# Editing a minibinder against Dyadobacter glyoxalase

Target, glyoxalase from Dyadobacter: MTETQTSQLLALRPQILTGQTQTPIEEFQNKSLRPILKLQNDLLIKAFRQYIEKHKSRFDKLNTSEKNDFVIRALRQDHQFRHFLRGVVVGHFTDEEWLFFELNENEVNKRTMKLVEQRLLSQLEVLSLNG

Starting minibinder: SEAQNEKVRREMITMLINFMLDELAKAGEKEMAQAIREELNKMSLAQLKEVKDVLLKMVKAARARKAAEEGGQ

This is the structural model for those sequences.
Amino acid sequence: MTETQTSQLLALRPQILTGQTQTPIEEFQNKSLRPILKLQNDLLIKAFRQYIEKHKSRFDKLNTSEKNDFVIRALRQDHQFRHFLRGVVVGHFTDEEWLFFELNENEVNKRTMKLVEQRLLSQLEVLSLNG
Amino acid sequence: SEAQNEKVRREMITMLINFMLDELAKAGEKEMAQAIREELNKMSLAQLKEVKDVLLKMVKAARARKAAEEGGQ
Repeated sequence: MTETQTSQLLALRPQILTGQTQTPIEEFQNKSLRPILKLQNDLLIKAFRQYIEKHKSRFDKLNTSEKNDFVIRALRQDHQFRHFLRGVVVGHFTDEEWLFFELNENEVNKRTMKLVEQRLLSQLEVLSLNG
Repeated sequence: SEAQNEKVRREMITMLINFMLDELAKAGEKEMAQAIREELNKMSLAQLKEVKDVLLKMVKAARARKAAEEGGQ
């Protein structure tokens, strides 16, 4: 990855206020994962709406508890969909972020999916809007 | 901004180096890891990238040795 490409990737990201962190994985989460997920929010919503349609779910008919359960099951039990969503995030890594990911793959994967889940659960109403 | 992007990048490379230094310290290189850690604030971005490349090779070698000891019996 060239210096120009790195600068361009970083320039896409929103600034997020973060506090002091205690561990490298928490620092990575706050300085890399959260900005990328905010950048990719619209794509995450589109991807999940497509998932709902492909599975012929009556998601808009579900109550809040059932919507939560559906999102959680989709992210935790559908391995193919989960890998797709990880790619949406990993595809925005700089070379340095990739190295951290390579050295901490298990922890980065767990944190990424936890953040994706939290983000989608905070936007259940948006997931129901199929126009 | 370019200034904010440079800050973010320097912070990420520094965090990566500190993570690798922590791992090397656990693998028996505590004194070297501490010495390098004390010099990070004085290094240019180019110097940090060179340190990163060296430390990565050392971390991979240390992990390979540990994996052989734990799984190669």

All structures and binding effects described here are computed predictions, not measurements.

1. Q: Does editing the binder's Met15 to Ile raise predicted affinity, lower it or leave it alone? A: It raises it, and this becomes the working design. On helix 1, Met15 rests against the target's Pro24, Glu27, Phe28 and Phe100. Ile trades Phe28 for Lys31 and keeps the rest. Elsewhere, binder Arg9 gains target Leu10, while binder Lys52 leaves target Leu99. A stiffer, branched hydrophobic side chain may suit this patch better than flexible Met.

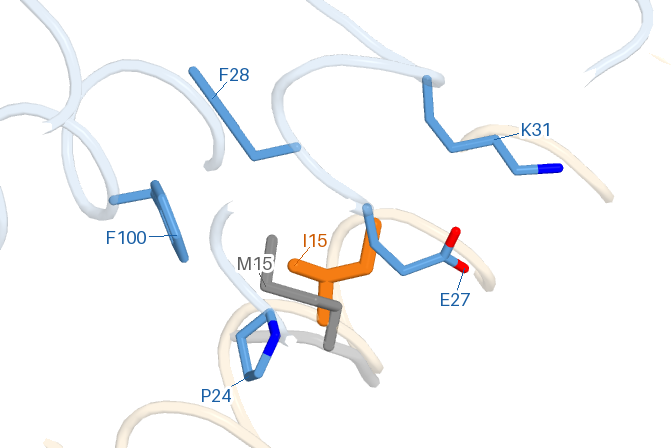
Met15 to Ile beside target Pro24, Glu27, Phe28, Lys31 and Phe100, with the old side chain gray, the new one orange and target residues blue. Here and below, any dashes link polar atoms that lie close in one sampled model; the text goes by what most predictions agree on, which may be fewer bonds.

2. Q: Would Arg63 to Asn make the binder better? A: Probably not; predicted binding is worse, so Arg stays. From helix 3, Arg63 lies against target Leu103 and hydrogen-bonds to its backbone. Asn makes no lasting contact with the target, probably because it is too short to span the gap.

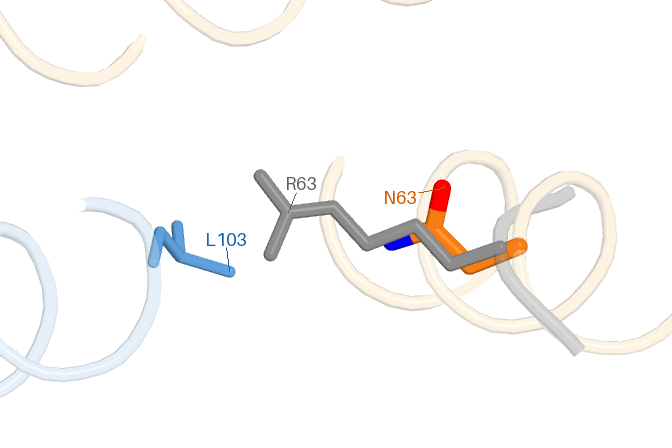
Arg63 to Asn, shown with target Leu103.

3. Q: Is the Lys49 to Tyr design expected to bind worse? A: No, about equally, and the edit is not kept. This helix 3 position gives up a salt bridge with target Glu3 and instead leans on target Glu96. Binder Arg9 loses target Leu10 but gains hydrogen bonds to Ser7 and the Glu3 backbone. The gains and losses may simply cancel.

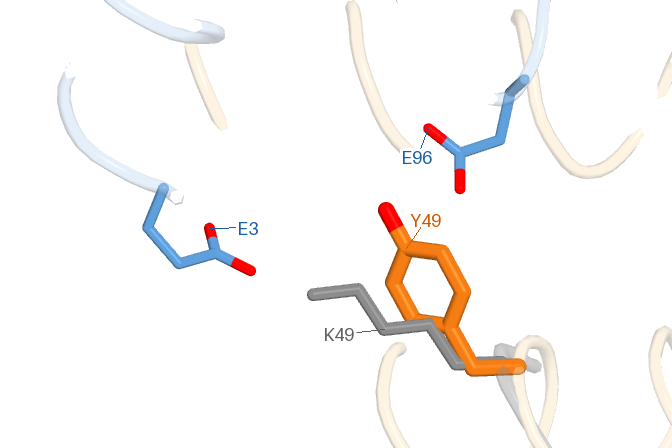
Lys49 to Tyr, with target Glu3 and Glu96.

4. Q: Which is predicted to bind more tightly, the Gln4 to Ala design or the working design? A: Neither; they look equivalent, and Gln stays. Near the start of helix 1, Gln4 only grazes target Gln15, and Ala has no steady partner. There seems to be little here to lose.

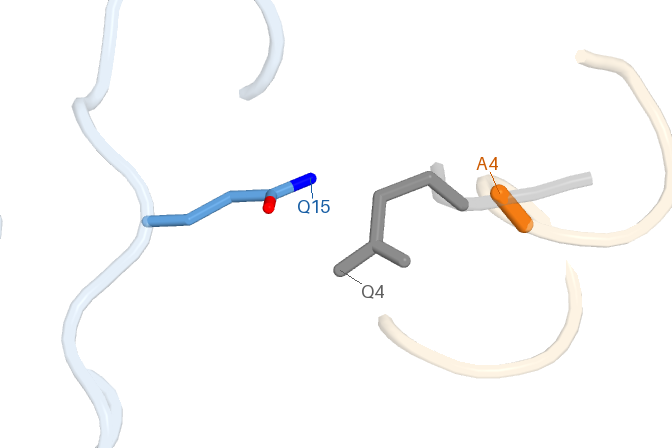
Gln4 to Ala, near target Gln15.

5. Q: Taken together, do Glu11 to Tyr and Met12 to Trp enhance, reduce or preserve predicted affinity? A: They reduce it sharply, and both are dropped. In the working design's helix 1, Glu11 forms a salt bridge with target Lys31, and Met12 sits against target Phe28 and Glu97. The edited binder cannot be placed reliably on the target. Neighboring bulky rings may crowd the interface, but neither edit can be blamed individually.

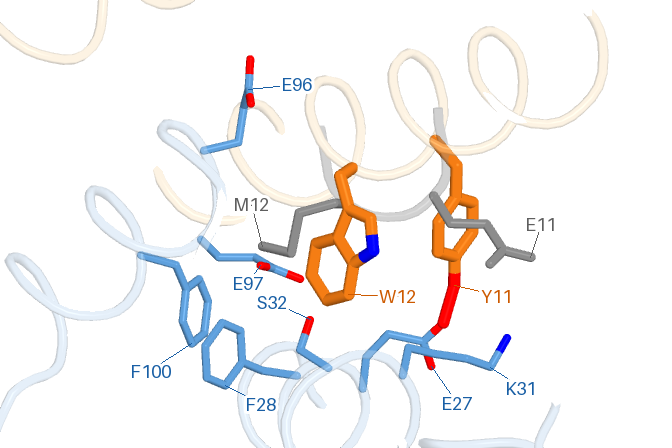
Glu11 to Tyr and Met12 to Trp, with target residues including Phe28, Lys31 and Glu97.

6. Q: Would Glu11 to Ser improve the binder? A: Probably not; modelled binding looks unchanged, so Glu remains. The salt bridge to target Lys31 becomes a hydrogen bond, and binder Leu16 loses contact with target Glu96. A negative charge at position 11 therefore appears dispensable.

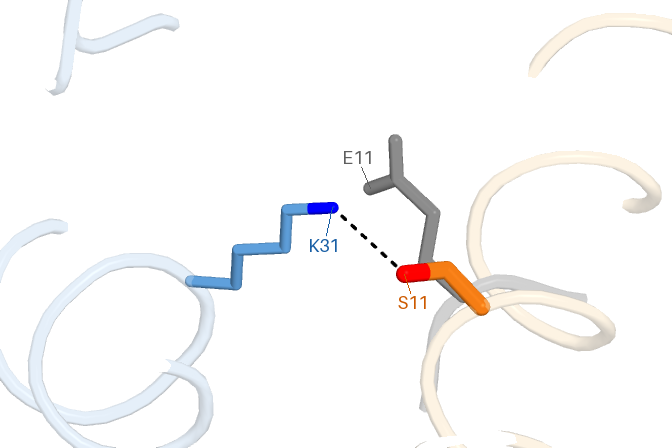
Glu11 to Ser, beside target Lys31.

7. Q: Should we expect weaker binding from Leu16 to Gly combined with Asn18 to Asp? A: Yes, it is predicted to be weaker, and neither helix 1 edit is kept. Leu16 nestles against target Glu96, Leu99 and Phe100, whereas Gly only skims Leu99, Phe100 and Leu103. Asp18 loses the faint contact Asn has with target Pro24. Binder Asn5, Arg9 and Met20 gain contacts, while Ile15, Phe19 and Arg63 lose some. Removing Leu is the likelier cause, since Gly leaves a gap and tends to destabilize helices, but the edits are not tested separately.

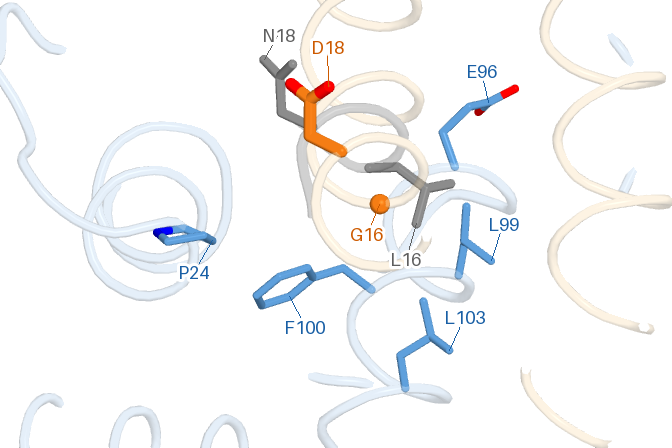
Leu16 to Gly and Asn18 to Asp, with target Pro24, Glu96, Leu99, Phe100 and Leu103.

8. Q: Between the Ile15 to Trp design and the working design, which has the tighter computed binding? A: The working design, by a wide margin, so Ile stays. Trp hydrogen-bonds to target Glu27 and lies against Glu27, Phe28 and Phe100, but gives up Ile's contacts with Pro24 and Lys31. Binder Met12 also loses target Phe28, and binder Phe19 loses target Asn104. Despite gains elsewhere, including a salt bridge from binder Lys60 to target Glu102, the large ring seems to force a poorer overall fit.

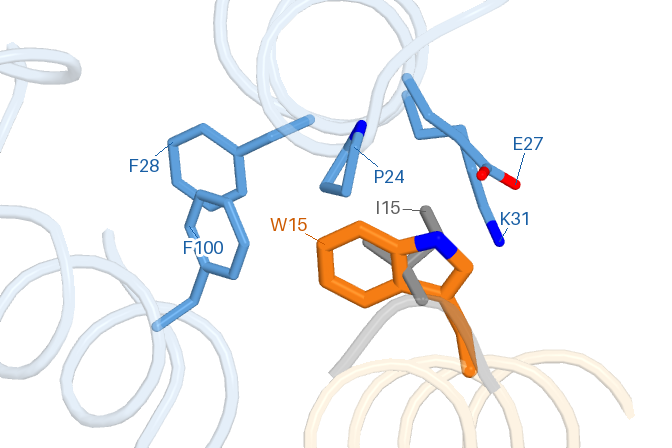
Ile15 to Trp, among target Pro24, Glu27, Phe28, Lys31 and Phe100.

9. Q: Is Ile15 to His predicted to be affinity-enhancing, affinity-reducing or neutral? A: Strongly affinity-reducing, and it is discarded. Ile contacts target Pro24, Glu27, Lys31 and Phe100, but with His no dependable bound arrangement emerges. A flat, polar ring is plausibly a poor substitute on this largely nonpolar patch.

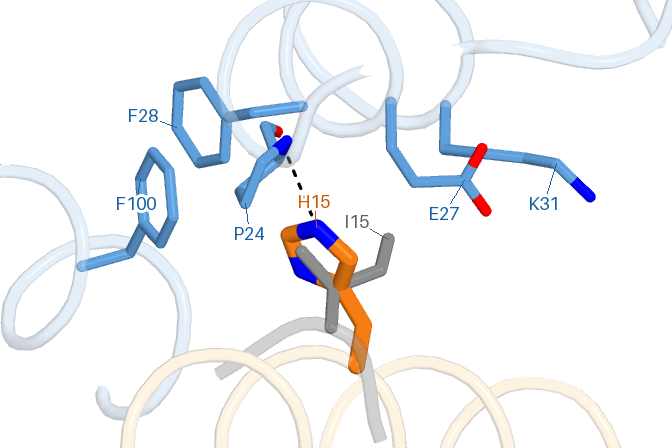
Ile15 to His, with target Pro24, Glu27, Phe28, Lys31 and Phe100.

10. Q: Would Ile15 to Asp make a better binder? A: Probably not; the prediction is far worse, and Ile stays again. The binder's position is too uncertain to read new contacts. Asp would remove hydrophobic surface from target Pro24 and Phe100 and put a negative charge near target Glu27, both likely penalties.

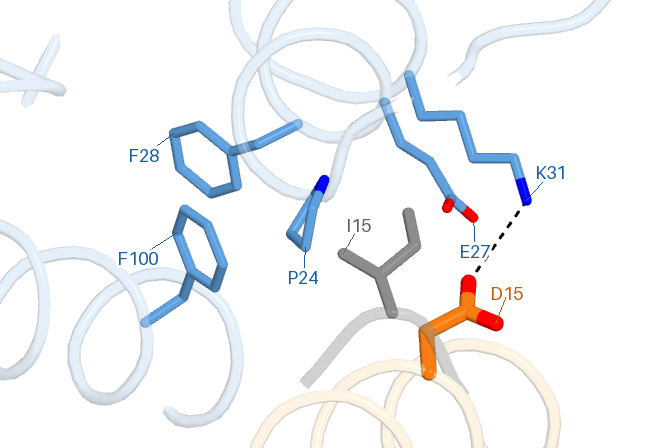
Ile15 to Asp, with target Pro24, Glu27, Phe28, Lys31 and Phe100.

11. Q: Is a design with Glu11 to Gln and Arg63 to Gln predicted to bind worse? A: Yes, worse, so both are set aside. Gln11 only brushes target Lys31, where Glu makes a salt bridge. Gln63 hardly reaches target Leu103 and lacks Arg's hydrogen bond to its backbone. Designs 2 and 6 point toward the loss of Arg63 as the main cost, although neither Gln edit is tested alone.

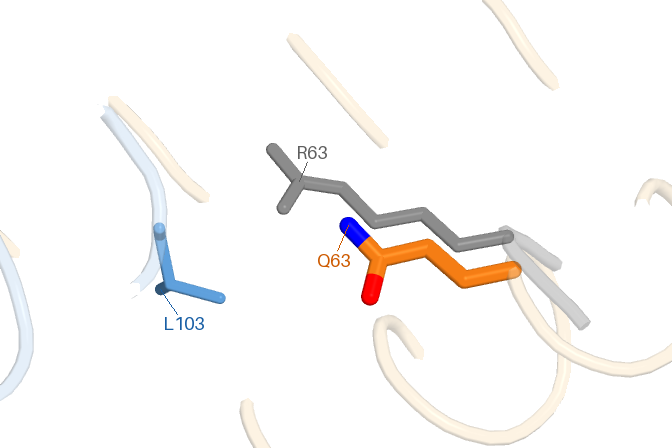
Arg63 to Gln, beside target Leu103.

12. Q: Which should hold the target more tightly, the Met12 to Val design or the working design? A: Neither; the predictions are about level, and the edit is not adopted. Met touches target Phe28 and Glu97, while Val touches Glu96 and Glu97. A smaller hydrophobic side chain seems acceptable here, exchanging one neighbor for another.

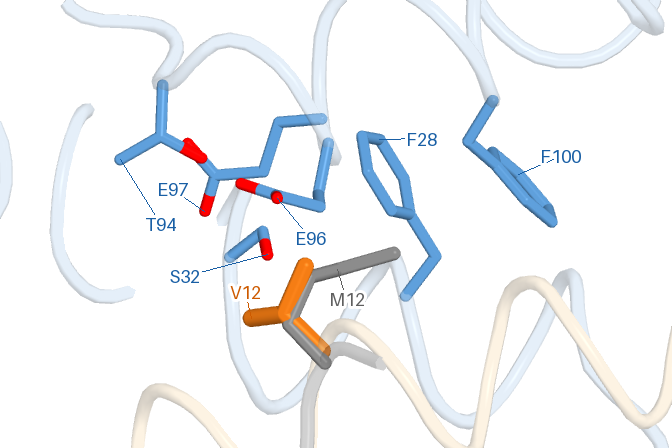
Met12 to Val, with target residues including Phe28, Glu96 and Glu97.

13. Q: Does Asn5 to His help, hurt or make no difference to computed affinity? A: It makes little difference, and Asn is retained. Early in helix 1, Asn5 hydrogen-bonds to the backbone of target Ser7, whereas His makes only glancing contact with target Ala11. That bond apparently contributes little, perhaps because water can replace it.

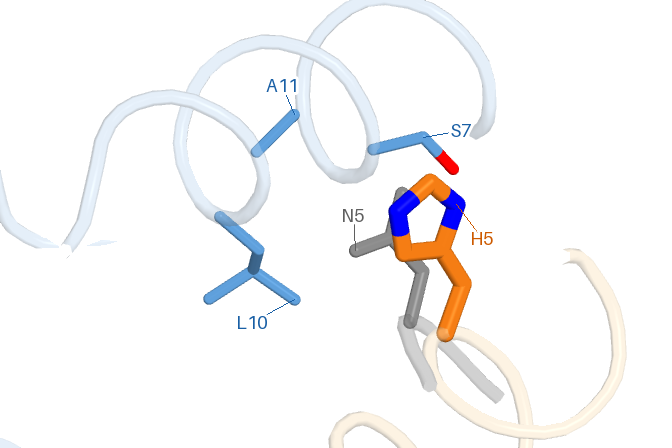
Asn5 to His, near target Ser7, Leu10 and Ala11.

14. Q: Would Lys7 to Gln together with Lys60 to Arg improve the binder? A: Probably, yes; predicted binding is better, and both edits enter the working design. Position 7 on helix 1 has no stable target contact before or after. On helix 3, Lys60 also lacks a steady partner, but Arg forms a salt bridge with target Glu102. Arg's reach and broad charged tip offer a plausible explanation, though a contribution from Gln7 cannot be excluded.

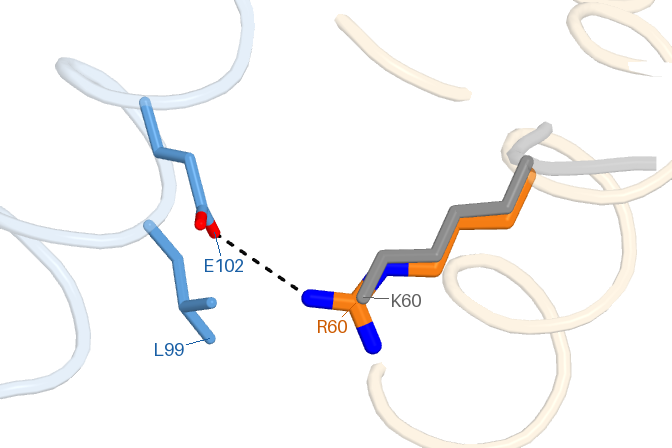
Lys60 to Arg, with target Leu99 and Glu102.

15. Q: Is pairing Asn5 to Glu with Ile15 to Asp expected to weaken binding? A: Yes, greatly, and neither is carried forward. In the current working design, Asn5 lightly brushes target Ser7, Leu10 and Ala11, while Ile15 fits among target Pro24, Glu27, Phe28, Lys31 and Phe100. The edited binder finds no convincing placement. Asp15 alone has this effect in design 10, so it is probably enough to explain the result.

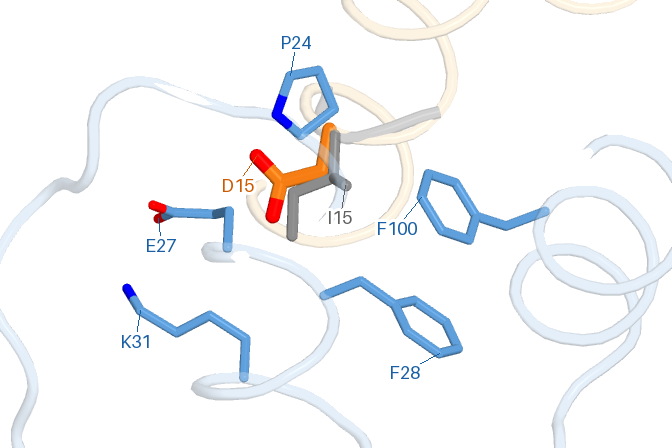
Ile15 to Asp, laid onto the earlier design's pose, with target Pro24, Glu27, Phe28, Lys31 and Phe100.

16. Q: Set Asn5 to Leu against the working design: which is modelled to bind more tightly? A: Neither; they look alike, so Asn stays. Leu turns Asn's light touches into firmer packing against target Leu10 and Ala11, while binder Met12 loses target Phe100. Extra hydrophobic contact at this end of the helix brings no evident net benefit.

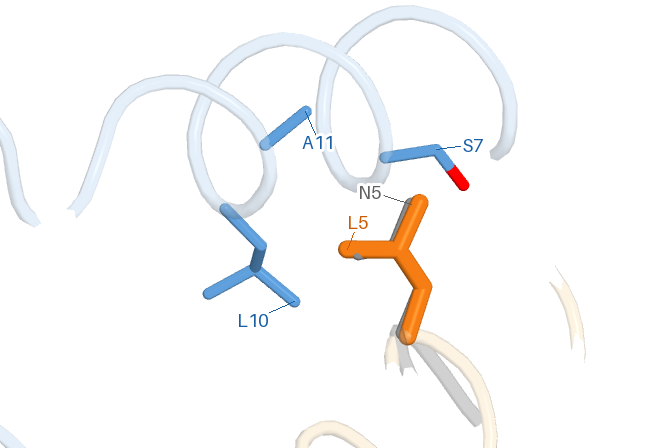
Asn5 to Leu, near target Ser7, Leu10 and Ala11.

17. Q: Is Met12 to Tyr plus Asp22 to Met favorable, unfavorable or neutral for predicted affinity? A: Neutral, and neither is kept. Met12 now contacts target Phe28, Glu96, Glu97 and Phe100. Tyr instead meets Leu10, Lys31, Ser32 and Glu97, and hydrogen-bonds to the Lys31 backbone. Farther along helix 1, Met22 settles against target Pro24, which Asp only grazes, but binder Ile15 loses Pro24. Contacts seem to be redistributed without being improved.

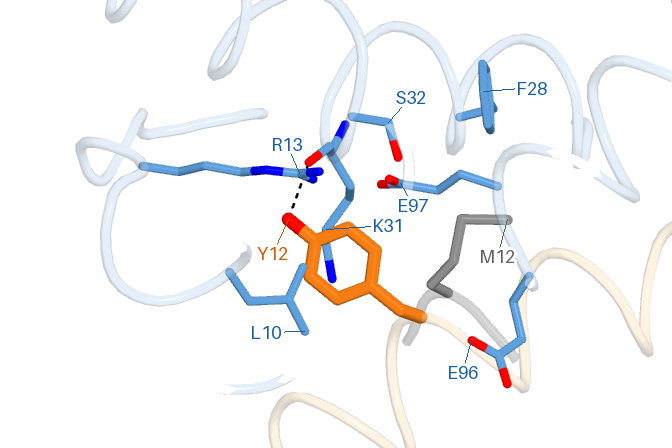
Met12 to Tyr, with target residues including Leu10, Phe28, Lys31, Ser32 and Glu97.

18. Q: Would Met12 to Ile make the binder better? A: Probably, yes; computed binding improves, and Ile joins the working design. It keeps target Glu96 and Glu97 but loses Phe28 and Phe100, and the salt bridge from binder Glu11 to target Lys31 disappears. The contacts do not explain the gain, especially as Val has the same partners in design 12 without a benefit. Ile may combine rigidity with a slightly fuller fit.

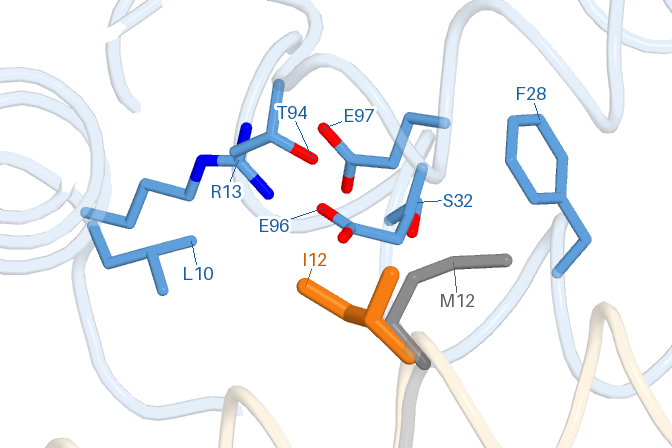
Met12 to Ile, with target residues including Phe28, Glu96 and Glu97.

Design 18 is the best overall and is predicted to bind far better than the start. It carries Lys7 to Gln, Met12 to Ile, Met15 to Ile and Lys60 to Arg.

Final minibinder: SEAQNEQVRREIITILINFMLDELAKAGEKEMAQAIREELNKMSLAQLKEVKDVLLKMVRAARARKAAEEGGQ

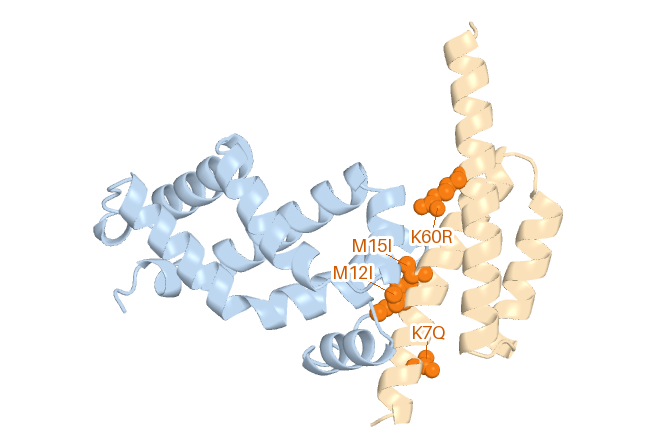
The final complex, with the target pale blue, the binder pale orange and side chains that differ from the start as orange spheres.

For this target, the predictions favor a hydrophobic face on binder helix 1. At position 15 they prefer compact, branched Ile, set among target Pro24, Glu27, Phe28, Lys31 and Phe100. Ile also does best at position 12, against target Glu96 and Glu97, although that site accepts more variety. Binder Ile13, Leu16, Phe19 and Met20, with Leu56 from helix 3, cover target Glu96, Leu99, Phe100 and Leu103. Of that group only Leu16 is edited, so the others' roles rest on modelled contacts.

Around this core, the predictions favor long, positively charged side chains. Binder Arg63 reaches the backbone of target Leu103, and Arg60, which arrives together with Gln7, pairs with target Glu102. Binder Arg9 and Lys49 pair with target Glu3, and binder Lys52 with target Glu96. Not every salt bridge appears necessary: Tyr49 and Ser11 are tolerated, and single edits at binder positions 4 and 5 also change little.

The predictions argue most strongly against bulky, polar or charged residues at binder position 15. They also disfavor shortening Arg63, combining Gly16 with Asp18, and placing Tyr11 beside Trp12.